# A binder on two helices of a VOC domain-containing protein

The surface in question is a shallow patch on a VOC domain-containing protein, a member of the vicinal oxygen chelate fold family. Two helical stretches form most of it, with loops at the edge. It mixes small greasy side chains with acidic ones, a histidine and an arginine. The binder is a 94-residue miniprotein that lays a four-stranded sheet and its connecting loops across this patch. How do its side chains earn their places? The structures and effects discussed here were worked out by computer from modelled interfaces, and no experiment has tested them.

The target's sequence: MTFIRRFDHVGITVSDLEAVTAFFVSLGLEADRKMAVEGEFLDTVIGMTDARTEIVMLRPPGGGTTLELSSFTRPDHLPGSPAAPANELGLRNVAFEVHDLQAAVDHAVVDGYGLVGGIGEYEGEWRMAYVRGPEGIIVSLAERIEK

The binder's starting sequence: GRYVDIDEDEVRRYIEELNDPEVARRYLDALDELLDDERFEVIFYAFLAASGGLRVIQVAFRNKSDPNLIAALFLVYYEDGSVFYSRIKTFRIR

The two are predicted to dock like this:
């Protein structure tokens, strides 16, 4: 018997839901319409009383594992670590394969975001970079090198 | 997702089709100012039709004498022209 059936999604708590959504849409993810979540089910699952959040589900083109952006309106979000280096304990990044890494990096840079480091190559198979997105979210982007 | 390179006329048409006259005016004014400013040159005009009915316009200009100084118009909007997110910003890269 196995417990996990599939990797369903990753949740990210954010302060500015629209800005973070716009960033991921600019990378090619699909955004569902924003929705509010509150009530006893939410309170039970997250261990809070009278909580309310607004969410956007982000899906890669063609389906698959999603991101859930959540912005708390009750209670307000707590501060995070927007400058966290890659070796800070916890969830480090969300990672995507992209068609054209240099183009994705160029678009992120002209929108005021940057690289955590540089563009690297892994075993002649992949080009990779960490983009520091809105609110300090690290996005790992990788492009397969064609031979 | 991939961006498509577009031209100035296409950018203007997309902005004029917004169902938000204030944002449209702000973006057209910013575009006109930057195009008329001899200190800046356009890097690209780009368009992305994201799945789910959102569209993205990115327009970027670089200062000719200070190449780390970027002026960027970033716009995300629905197919019906309603604005989802808008940002016009001048900033230094690096």
């Amino acid at each position: 018997m196995t417990f996990i059936r599939r990797f369903d999604h990753v949740g990210i708590t954010v302060s500015d839901l629209e800005a973070v959504t716009a960033f991921f849409v600019s990378l090619g993810l699909e955004a569902d319409r924003k929705m509010a979540v509150e009530g006893e089910f939410l309170d039970t699952v997250i261990g809070m009383t009278d909580a309310r959040t607004e969410i956007v589900m982000l899906r890669p083109p063609g389906g698959g594992t999603t991101l859930e952006l959540s912005s708390f309106t009750r209670p307000d979000h707590l501060p995070g670590s927007p400058a966290a280096p890659a070796n800070e304990l916890g969830l480090r990044n969300v990672a995507f394969e992209v068609h054209d890494l240099q183009a994705a990096v160029d678009h992120a840079v002209v929108d005021g975001y940057g690289l955590v480091g540089g563009i690297g190559e892994y075993e002649g198979e992949w080009r990779m970079a960490y983009v520091r997105g809105p609110e300090g979210i690290i996005v790992s982007l990788a492009e397969r090198i064609e031979k | 997702g991939r961006y498509v390179d577009i031209d100035e006329d296409e950018v203007r048409r997309y902005i004029e089709e917004l169902n938000d006259p204030e944002v449209a005016r702000r973006y057209l004014d910013a575009l006109d100012e930057l195009l008329d400013d001899e200190r800046f040159e356009v890097i690209f005009y780009a368009f992305l039709a994201a799945s789910g009915g959102l569209r993205v316009i990115q327009v970027a200009f670089r200062n000719k004498s200070d190449p780390n100084l970027i002026a960027a118009l970033f716009l995300v909007y629905y197919e019906d022209g309603s604005v989802f997110y808008s940002r016009i910003k001048t900033f230094r890269i690096r």

In the starting model, binder strand 4 lays Phe84 and Tyr85 against the target's first helix, around Glu18, Ala19, Thr21 and Ala22. Binder Tyr3, in a loop, reaches the target's Ser26 and His107. Binder Gln58 hydrogen-bonds with His107 and Asp111 of the target's second helical stretch, and binder Arg87 pairs with that same Asp111. Each candidate below is compared with the baseline, meaning the best design so far.

## The first helix and its aromatic neighbors

Q: Does Tyr85Asn make this binder a better binder?

A: No, a much worse one, by prediction. In the baseline, binder Tyr85 on strand 4 rests against the target's Glu18, Ala19 and Ala22. The asparagine variant has no reliably modelled placement, so its new contacts can't be read. A likely reason is that asparagine is smaller and more polar, and offers little to the alanines. The baseline keeps Tyr85.

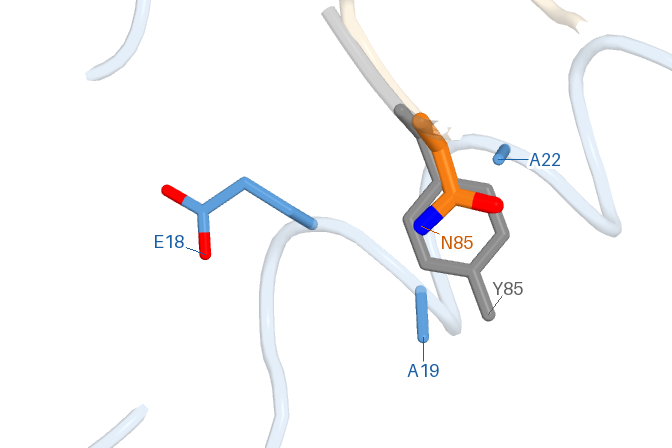
Close-up of Tyr85Asn, with the old side chain in gray, the new one in orange and the target's Glu18, Ala19 and Ala22 in blue. Only one of the repeated predictions is pictured each time, with dashes for its possible hydrogen bonds; the description keeps to bonds found in a majority of the models.

Q: Is the pair Ala60Trp and Phe84His a gain-of-affinity substitution?

A: No, the pair is predicted to reduce affinity severely. Binder Ala60, on strand 2, sits against the target's Val110; binder Phe84, on strand 4, covers Glu18 and Thr21. Neither new side chain settles into a trustworthy position. Tryptophan may be too bulky for alanine's place, but the two replacements came together and the blame can't be divided. Both are dropped.

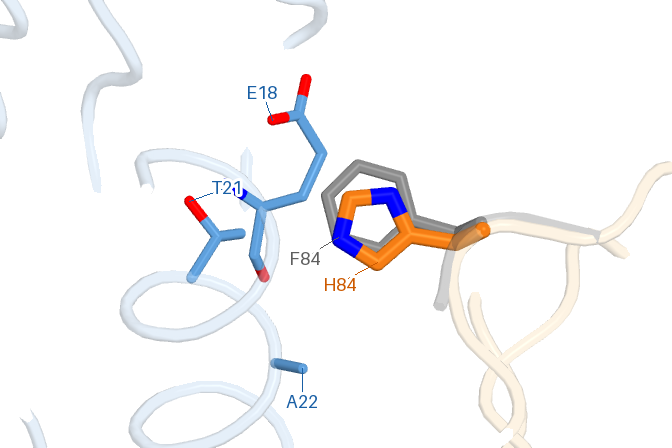
Close-up of Phe84His, the variant laid onto the earlier design's pose, with the target's Glu18, Thr21 and Ala22.

Q: Does the variant with Tyr3Ser and Tyr85His represent an improvement in binding to the target?

A: No, a large regression, according to the model. Binder Tyr3 starts with a hydrogen bond to the backbone of the target's Ser26 and packing on Ser26 and His107, while Tyr85 covers the first helix. The variant's interface can't be modelled with any certainty. Both replacements give up aromatic bulk for something smaller, which plausibly hurts, though their shares remain unknown. The baseline stands.

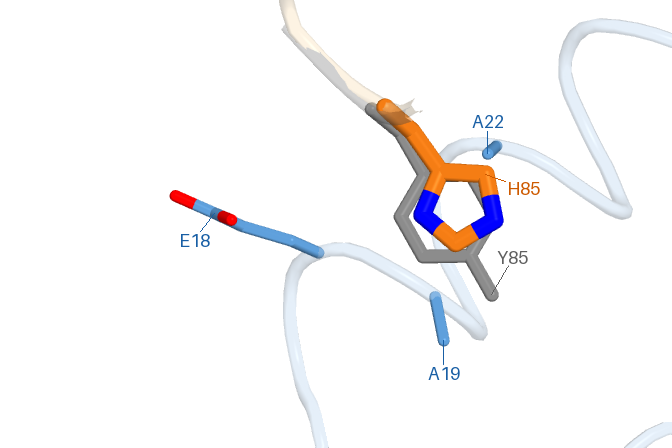
Close-up of Tyr85His, with the target's Glu18, Ala19 and Ala22.

Q: Determine whether the variant with Ser51Asp and Phe74Tyr retains, exceeds, or falls short of the binding of the baseline.

A: It falls far short of it in the predictions. Binder Ser51, in a loop, touches the target's Glu30; binder Phe74, on strand 3, lies against Ala22, Ser26 and Asp111. No dependable arrangement emerges for either replacement. An aspartate beside Glu30 would set two negative charges near each other, a plausible handicap, but the tyrosine may matter as much. Neither is carried forward.

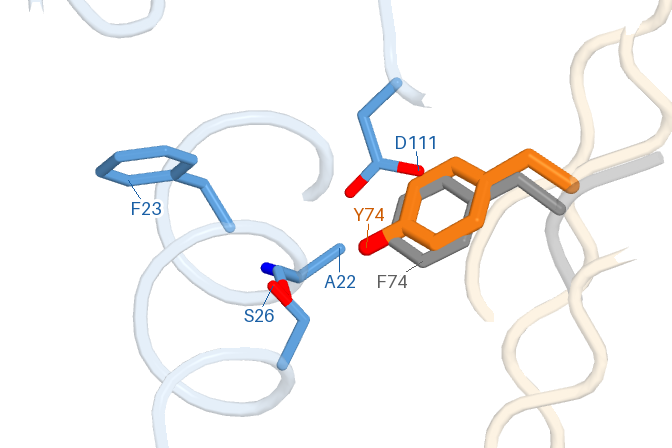
Close-up of Phe74Tyr, with the target's Ala22, Phe23, Ser26 and Asp111.

## The central strands and the Asp111 anchor

Q: Should Ala60Phe go into the affinity-maturation round?

A: No; it seems to undermine binding badly, as modelled. Here position 60 changes alone. Alanine packs on the target's Val110, yet the larger phenylalanine only grazes it, and the whole binder shifts. Binder Leu48 leaves Ser26, and Arg87 loses its hydrogen bonds to the Asp111 backbone and to Tyr113. The inference is one of size: the ring seems too big for this spot. Ala60 stays.

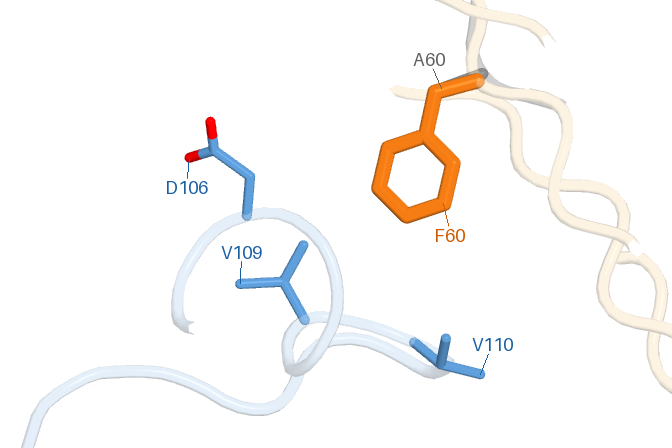
Close-up of Ala60Phe, with the target's Asp106, Val109 and Val110.

Q: Is it true that Ala50Asn would leave binding to the target unaffected?

A: No, binding would rise, the model predicts. Binder Ala50, at strand 1, makes only glancing contact with the target's Val25 and Leu29. Asparagine packs on Val25 and Glu30 and hydrogen-bonds to the backbone of Leu29. Leu48's contact with Ser26 is lost along the way. Asparagine's polar side chain can hydrogen-bond where alanine's cannot, which probably explains the gain. Asn50 joins the baseline.

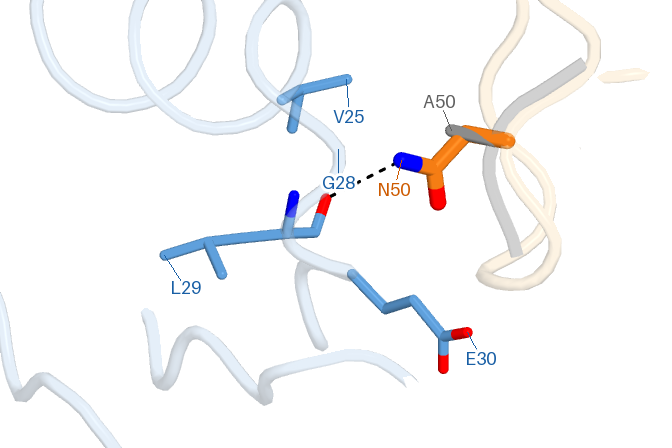
Close-up of Ala50Asn, with the target's Val25, Gly28, Leu29 and Glu30.

Q: Does Arg87His make this binder a better binder?

A: No, it's predicted to be no different. Binder Arg87, on strand 4, has a salt bridge with the target's Asp111 and hydrogen bonds to that residue's backbone and to Tyr113. Histidine keeps only the backbone hydrogen bond, while Leu48 packs on Ser26 again. Perhaps the kept bond and the recovered packing offset the lost charge pair. With no gain, the baseline retains Arg87.

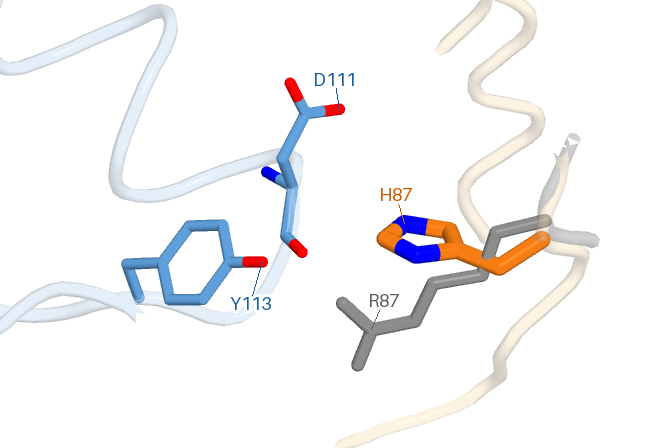
Close-up of Arg87His, with the target's Asp111 and Tyr113.

## The loops at the rim

Q: Is Tyr3Ala a gain-of-affinity substitution?

A: No, it is expected to reduce affinity. Tyr3's hydrogen bond to the Ser26 backbone disappears, and its packing on Ser26 and His107 shrinks to a light brush with His107. Elsewhere Leu48 regains Ser26, but Asn50 loses Val25 and Arg87 loses Tyr113. Alanine has neither the ring nor the hydroxyl, so it likely can't replace what tyrosine supplies. Tyr3 remains in the baseline.

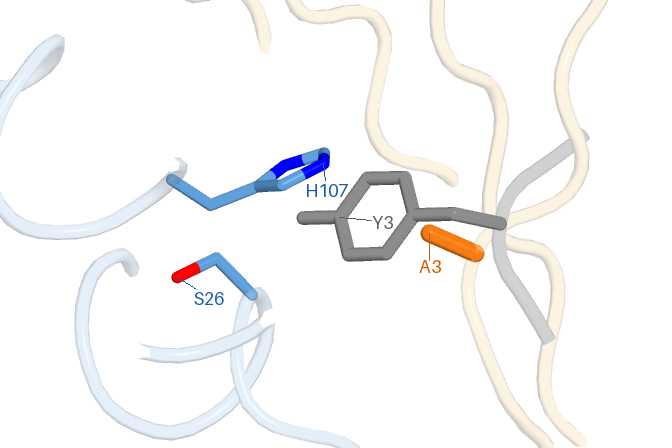
Close-up of Tyr3Ala, with the target's Ser26 and His107.

Q: Does the Gly52His variant represent an improvement in binding to the target?

A: No, a regression in predicted binding. Binder Gly52, in a loop, has slight contact with the target's Glu30 and Ala31. Histidine packs on Glu30 and hydrogen-bonds with it, which looks attractive. Yet Asn50 loses its packing on Val25 and its hydrogen bond to the Leu29 backbone. The new contact probably costs more next door than it returns. Gly52 is kept.

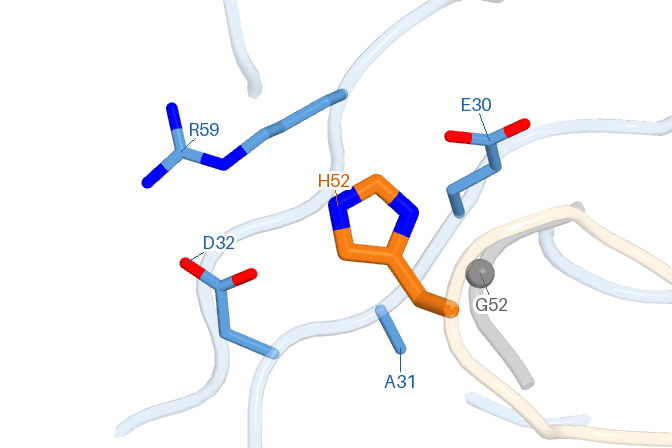
Close-up of Gly52His, with the target's Glu30, Ala31, Asp32 and Arg59.

Q: Determine whether the variant with Tyr3Trp and Tyr78Trp retains, exceeds, or falls short of the binding of the baseline.

A: It exceeds it, by prediction. At position 3, tryptophan keeps both the hydrogen bond to the Ser26 backbone and the packing on Ser26 and His107. On strand 3, Tyr78 has no lasting target contact in the current baseline, whereas Trp78 packs on the target's Arg33. Leu48 also meets Ser26, Gln58 meets Val110, and binder Asp80 forms a salt bridge with Arg33. Larger aromatic surfaces may help, but this pair doesn't show which one matters. Both enter the baseline.

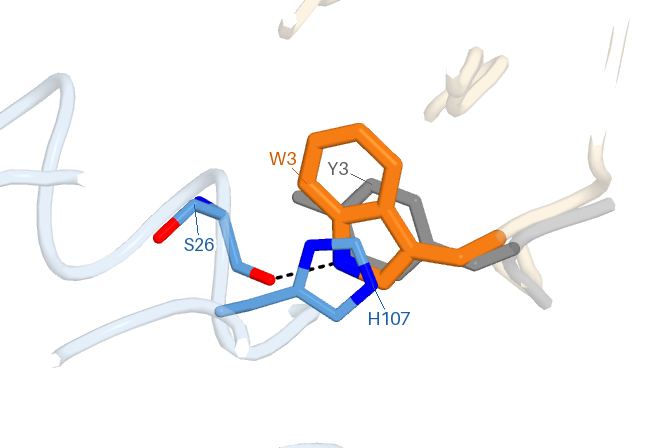
Close-up of Tyr3Trp, with the target's Ser26 and His107.

## The middle of the sheet

Q: Should Phe44Ile and Ile57Leu go into the affinity-maturation round?

A: Yes; together they seem to boost binding in the model. The contacts don't explain why. On strand 1, Phe44 packs on the target's His107 and Val110, while Ile44 just skims Val110. Position 57, on strand 2, has no stable target contact before or after. Phe74 also loses Ser26, and Arg87 loses its salt bridge with Asp111. Credit can't be assigned to either replacement, and both are carried forward.

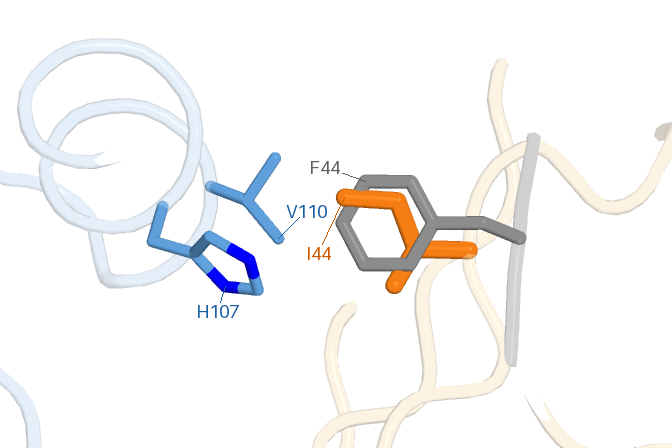
Close-up of Phe44Ile, with the target's His107 and Val110.

Q: Is it true that the pair Gly52Lys and Gln58Thr would leave binding to the target unaffected?

A: No, binding would drop, the model predicts. Lys52 packs on the target's Glu30, but lies near Arg59, another positive charge. On strand 2, Gln58 hydrogen-bonds with the backbone and side chain of His107 and with Asp111, and packs on His107 and Val110. Thr58 loses those bonds and barely reaches Val110 and Asp111. The shorter side chain is a likely cause, although the lysine may share in it. The baseline keeps Gly52 and Gln58.

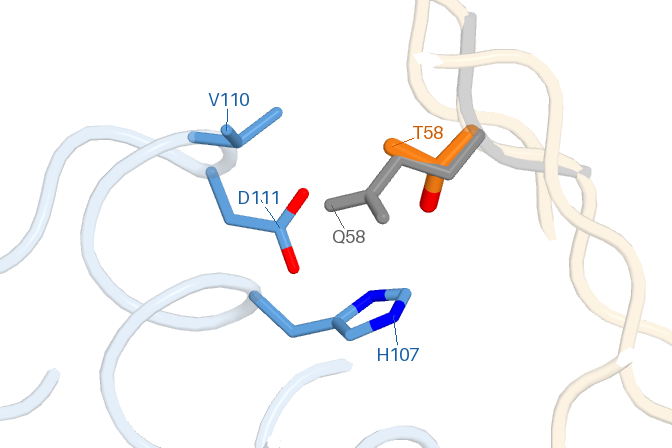
Close-up of Gln58Thr, with the target's His107, Val110 and Asp111.

Q: Does Phe74Leu make this binder a better binder?

A: Yes, it does, as predicted. On strand 3, both the phenylalanine and the leucine pack on the target's Asp111, so the direct contact hardly separates them. Around it, Arg87 regains its salt bridge with Asp111, while Val76 gives up Ala22. The restored charge pair may contribute, but Arg87His showed that losing it need not be costly, so the reason stays open. Leu74 joins the baseline.

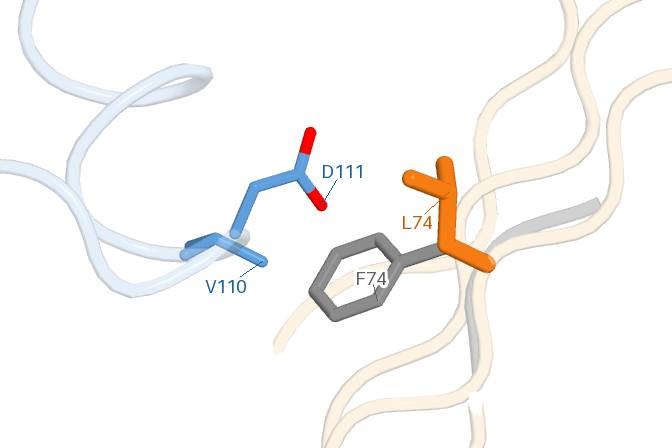
Close-up of Phe74Leu, with the target's Val110 and Asp111.

Q: Is Trp3Tyr a gain-of-affinity substitution?

A: No, it is predicted to reduce affinity. This reverses one of the earlier tryptophans by itself. Tyrosine holds the same hydrogen bond to the Ser26 backbone and the same packing on Ser26 and His107. Val76 recovers Ala22, but Leu48 loses Ser26 and Arg87 loses its salt bridge with Asp111. Tryptophan's larger aromatic surface plausibly serves this site better. Trp3 stays.

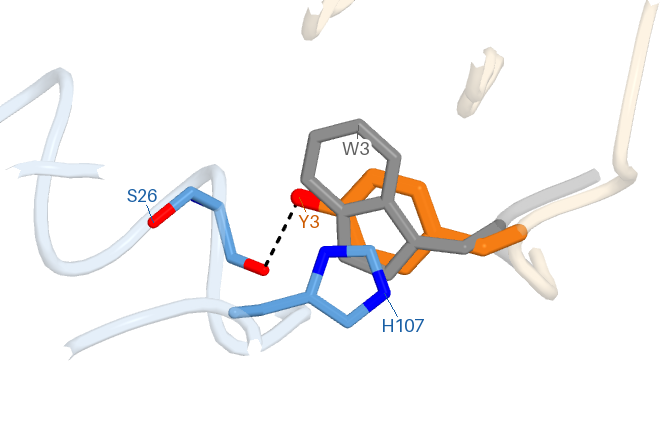
Close-up of Trp3Tyr, with the target's Ser26 and His107.

## From the Glu30 loop to the second helical stretch

Q: Does the variant with Asn50Ala and Trp78Asp represent an improvement in binding to the target?

A: No, a regression in the predictions. Ala50 gives up the hydrogen bond to the Leu29 backbone and keeps only a faint touch on Val25. Asp78 has no stable target contact, where Trp78 packed on Arg33. The Asp80–Arg33 and Arg87–Asp111 salt bridges also vanish, though Ser51 packs on Glu30 and Arg87 reaches Tyr113. Lost polar and aromatic contacts fit the decline, without showing which replacement weighs more. Asn50 and Trp78 remain.

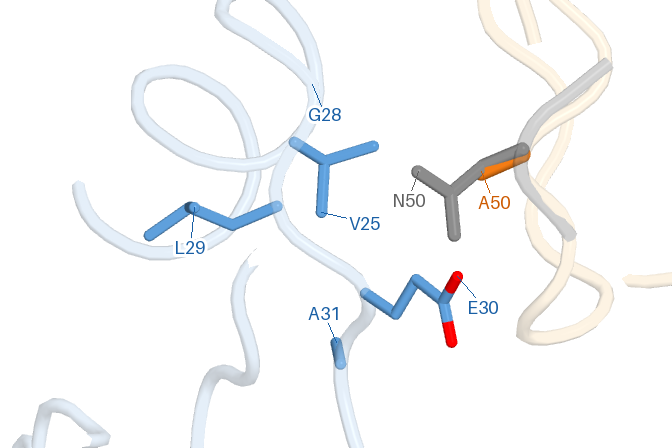
Close-up of Asn50Ala, with the target's Val25, Gly28, Leu29, Glu30 and Ala31.

Q: Determine whether the Ala72Lys variant retains, exceeds, or falls short of the binding of the baseline.

A: It falls far short of it, as modelled. Binder Ala72, on strand 3, lightly touches the target's Val110. Lysine forms a salt bridge with Asp111, and Trp78 packs on Asp32. But Gln58 loses its hydrogen bonds to the backbone and side chain of His107, and Leu48 loses Ser26. The new charge pair apparently doesn't repay that disruption. Ala72 is retained.

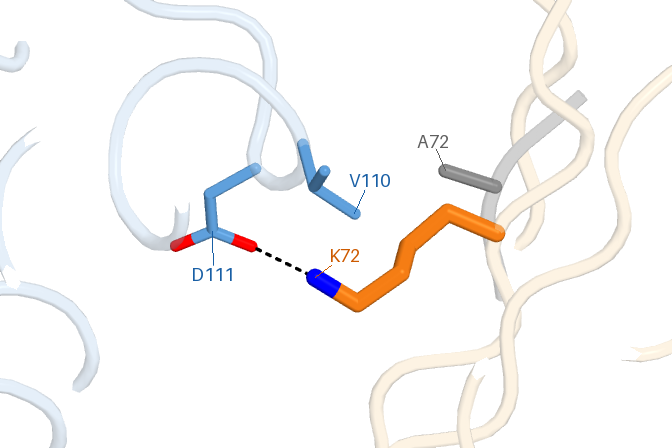
Close-up of Ala72Lys, with the target's Val110 and Asp111.

Q: Should Leu54Arg and Phe91Asn go into the affinity-maturation round?

A: No; together they seem to undermine binding heavily, by prediction. On strand 2, Leu54 packs on the target's Val25; Arg54 instead hydrogen-bonds to the Asp32 backbone. On strand 4, Phe91 packs on Val110, Asp111 and Gly112; Asn91 keeps Gly112 and hydrogen-bonds to the Val110 backbone. Val76 gains Ala22, and Gln58 loses Val110. The new polar bonds probably don't compensate for the lost greasy packing, though the shares are unresolved. Both originals stay.

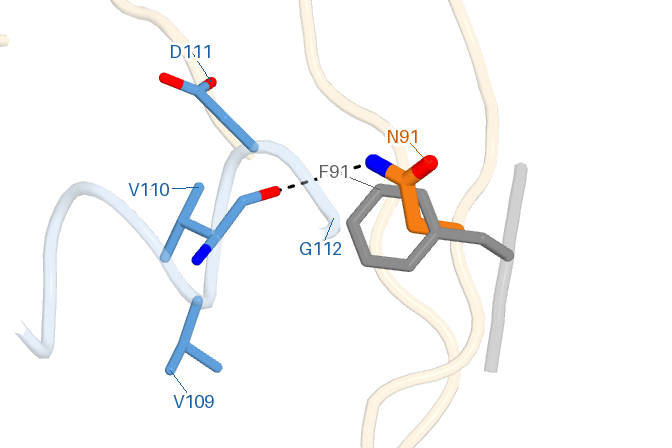
Close-up of Phe91Asn, with the target's Val109, Val110, Asp111 and Gly112.

Q: Is it true that the pair Asn50Trp and Phe84Lys would leave binding to the target unaffected?

A: No, binding would drop sharply, according to the model. Asn50 contributes its hydrogen bond to the Leu29 backbone and packing on Val25 and Glu30; Phe84 covers Glu18 and Thr21. The variant gives no interface firm enough to interpret. Tryptophan is much bulkier than asparagine, and lysine swaps an aromatic ring for a charged chain; either could be at fault. The baseline is unchanged.

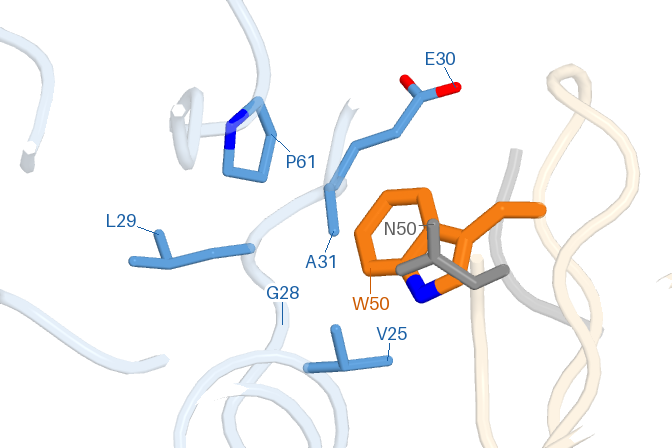
Close-up of Asn50Trp, with the target's Val25, Gly28, Leu29, Glu30, Ala31 and Pro61.

## The assembled interface

The best design overall carries Tyr3Trp, Phe44Ile, Ala50Asn, Ile57Leu, Phe74Leu and Tyr78Trp. Its predicted binding is far better than the starting design's, and its modelled interface is well defined.

The final binder sequence: GRWVDIDEDEVRRYIEELNDPEVARRYLDALDELLDDERFEVIIYAFLANSGGLRVLQVAFRNKSDPNLIAALLLVYWEDGSVFYSRIKTFRIR

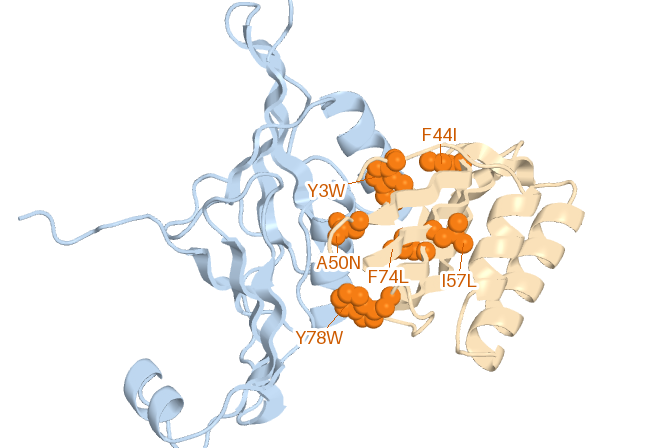
The whole final complex, with the target in pale blue, the binder in pale orange and the side chains that differ from the start as orange spheres.

What, then, does this target want from a binder? Against the first helix, the predictions favor an aromatic tyrosine at 85; asparagine alone fails there. They also favor phenylalanine at 84, although its replacements were only tried in pairs. Near Ser26 and His107, position 3 wants a large aromatic that can also hydrogen-bond, with tryptophan ahead of tyrosine and tyrosine ahead of alanine.

Facing the Leu29 backbone, position 50 wants a modest polar side chain: asparagine improves on alanine, while tryptophan fails in a pair. Gln58 appears valuable for its bonds to His107 and Asp111, with the caution that threonine came alongside another replacement. Position 87 needs something that hydrogen-bonds to the Asp111 backbone, and arginine and histidine seem interchangeable. Leu54 and Phe91 look best left greasy, and Trp78 suits Arg33, again on evidence from pairs.

Leucine at 74 is favored over phenylalanine, and Ile44 with Leu57 is favored as a pair, for reasons the contacts leave unclear. What should be avoided? Bulk at 60, lysine at 72, and side chains at 52 that reach for Glu30. The broader lesson is that a new contact helps only if its neighbors keep theirs.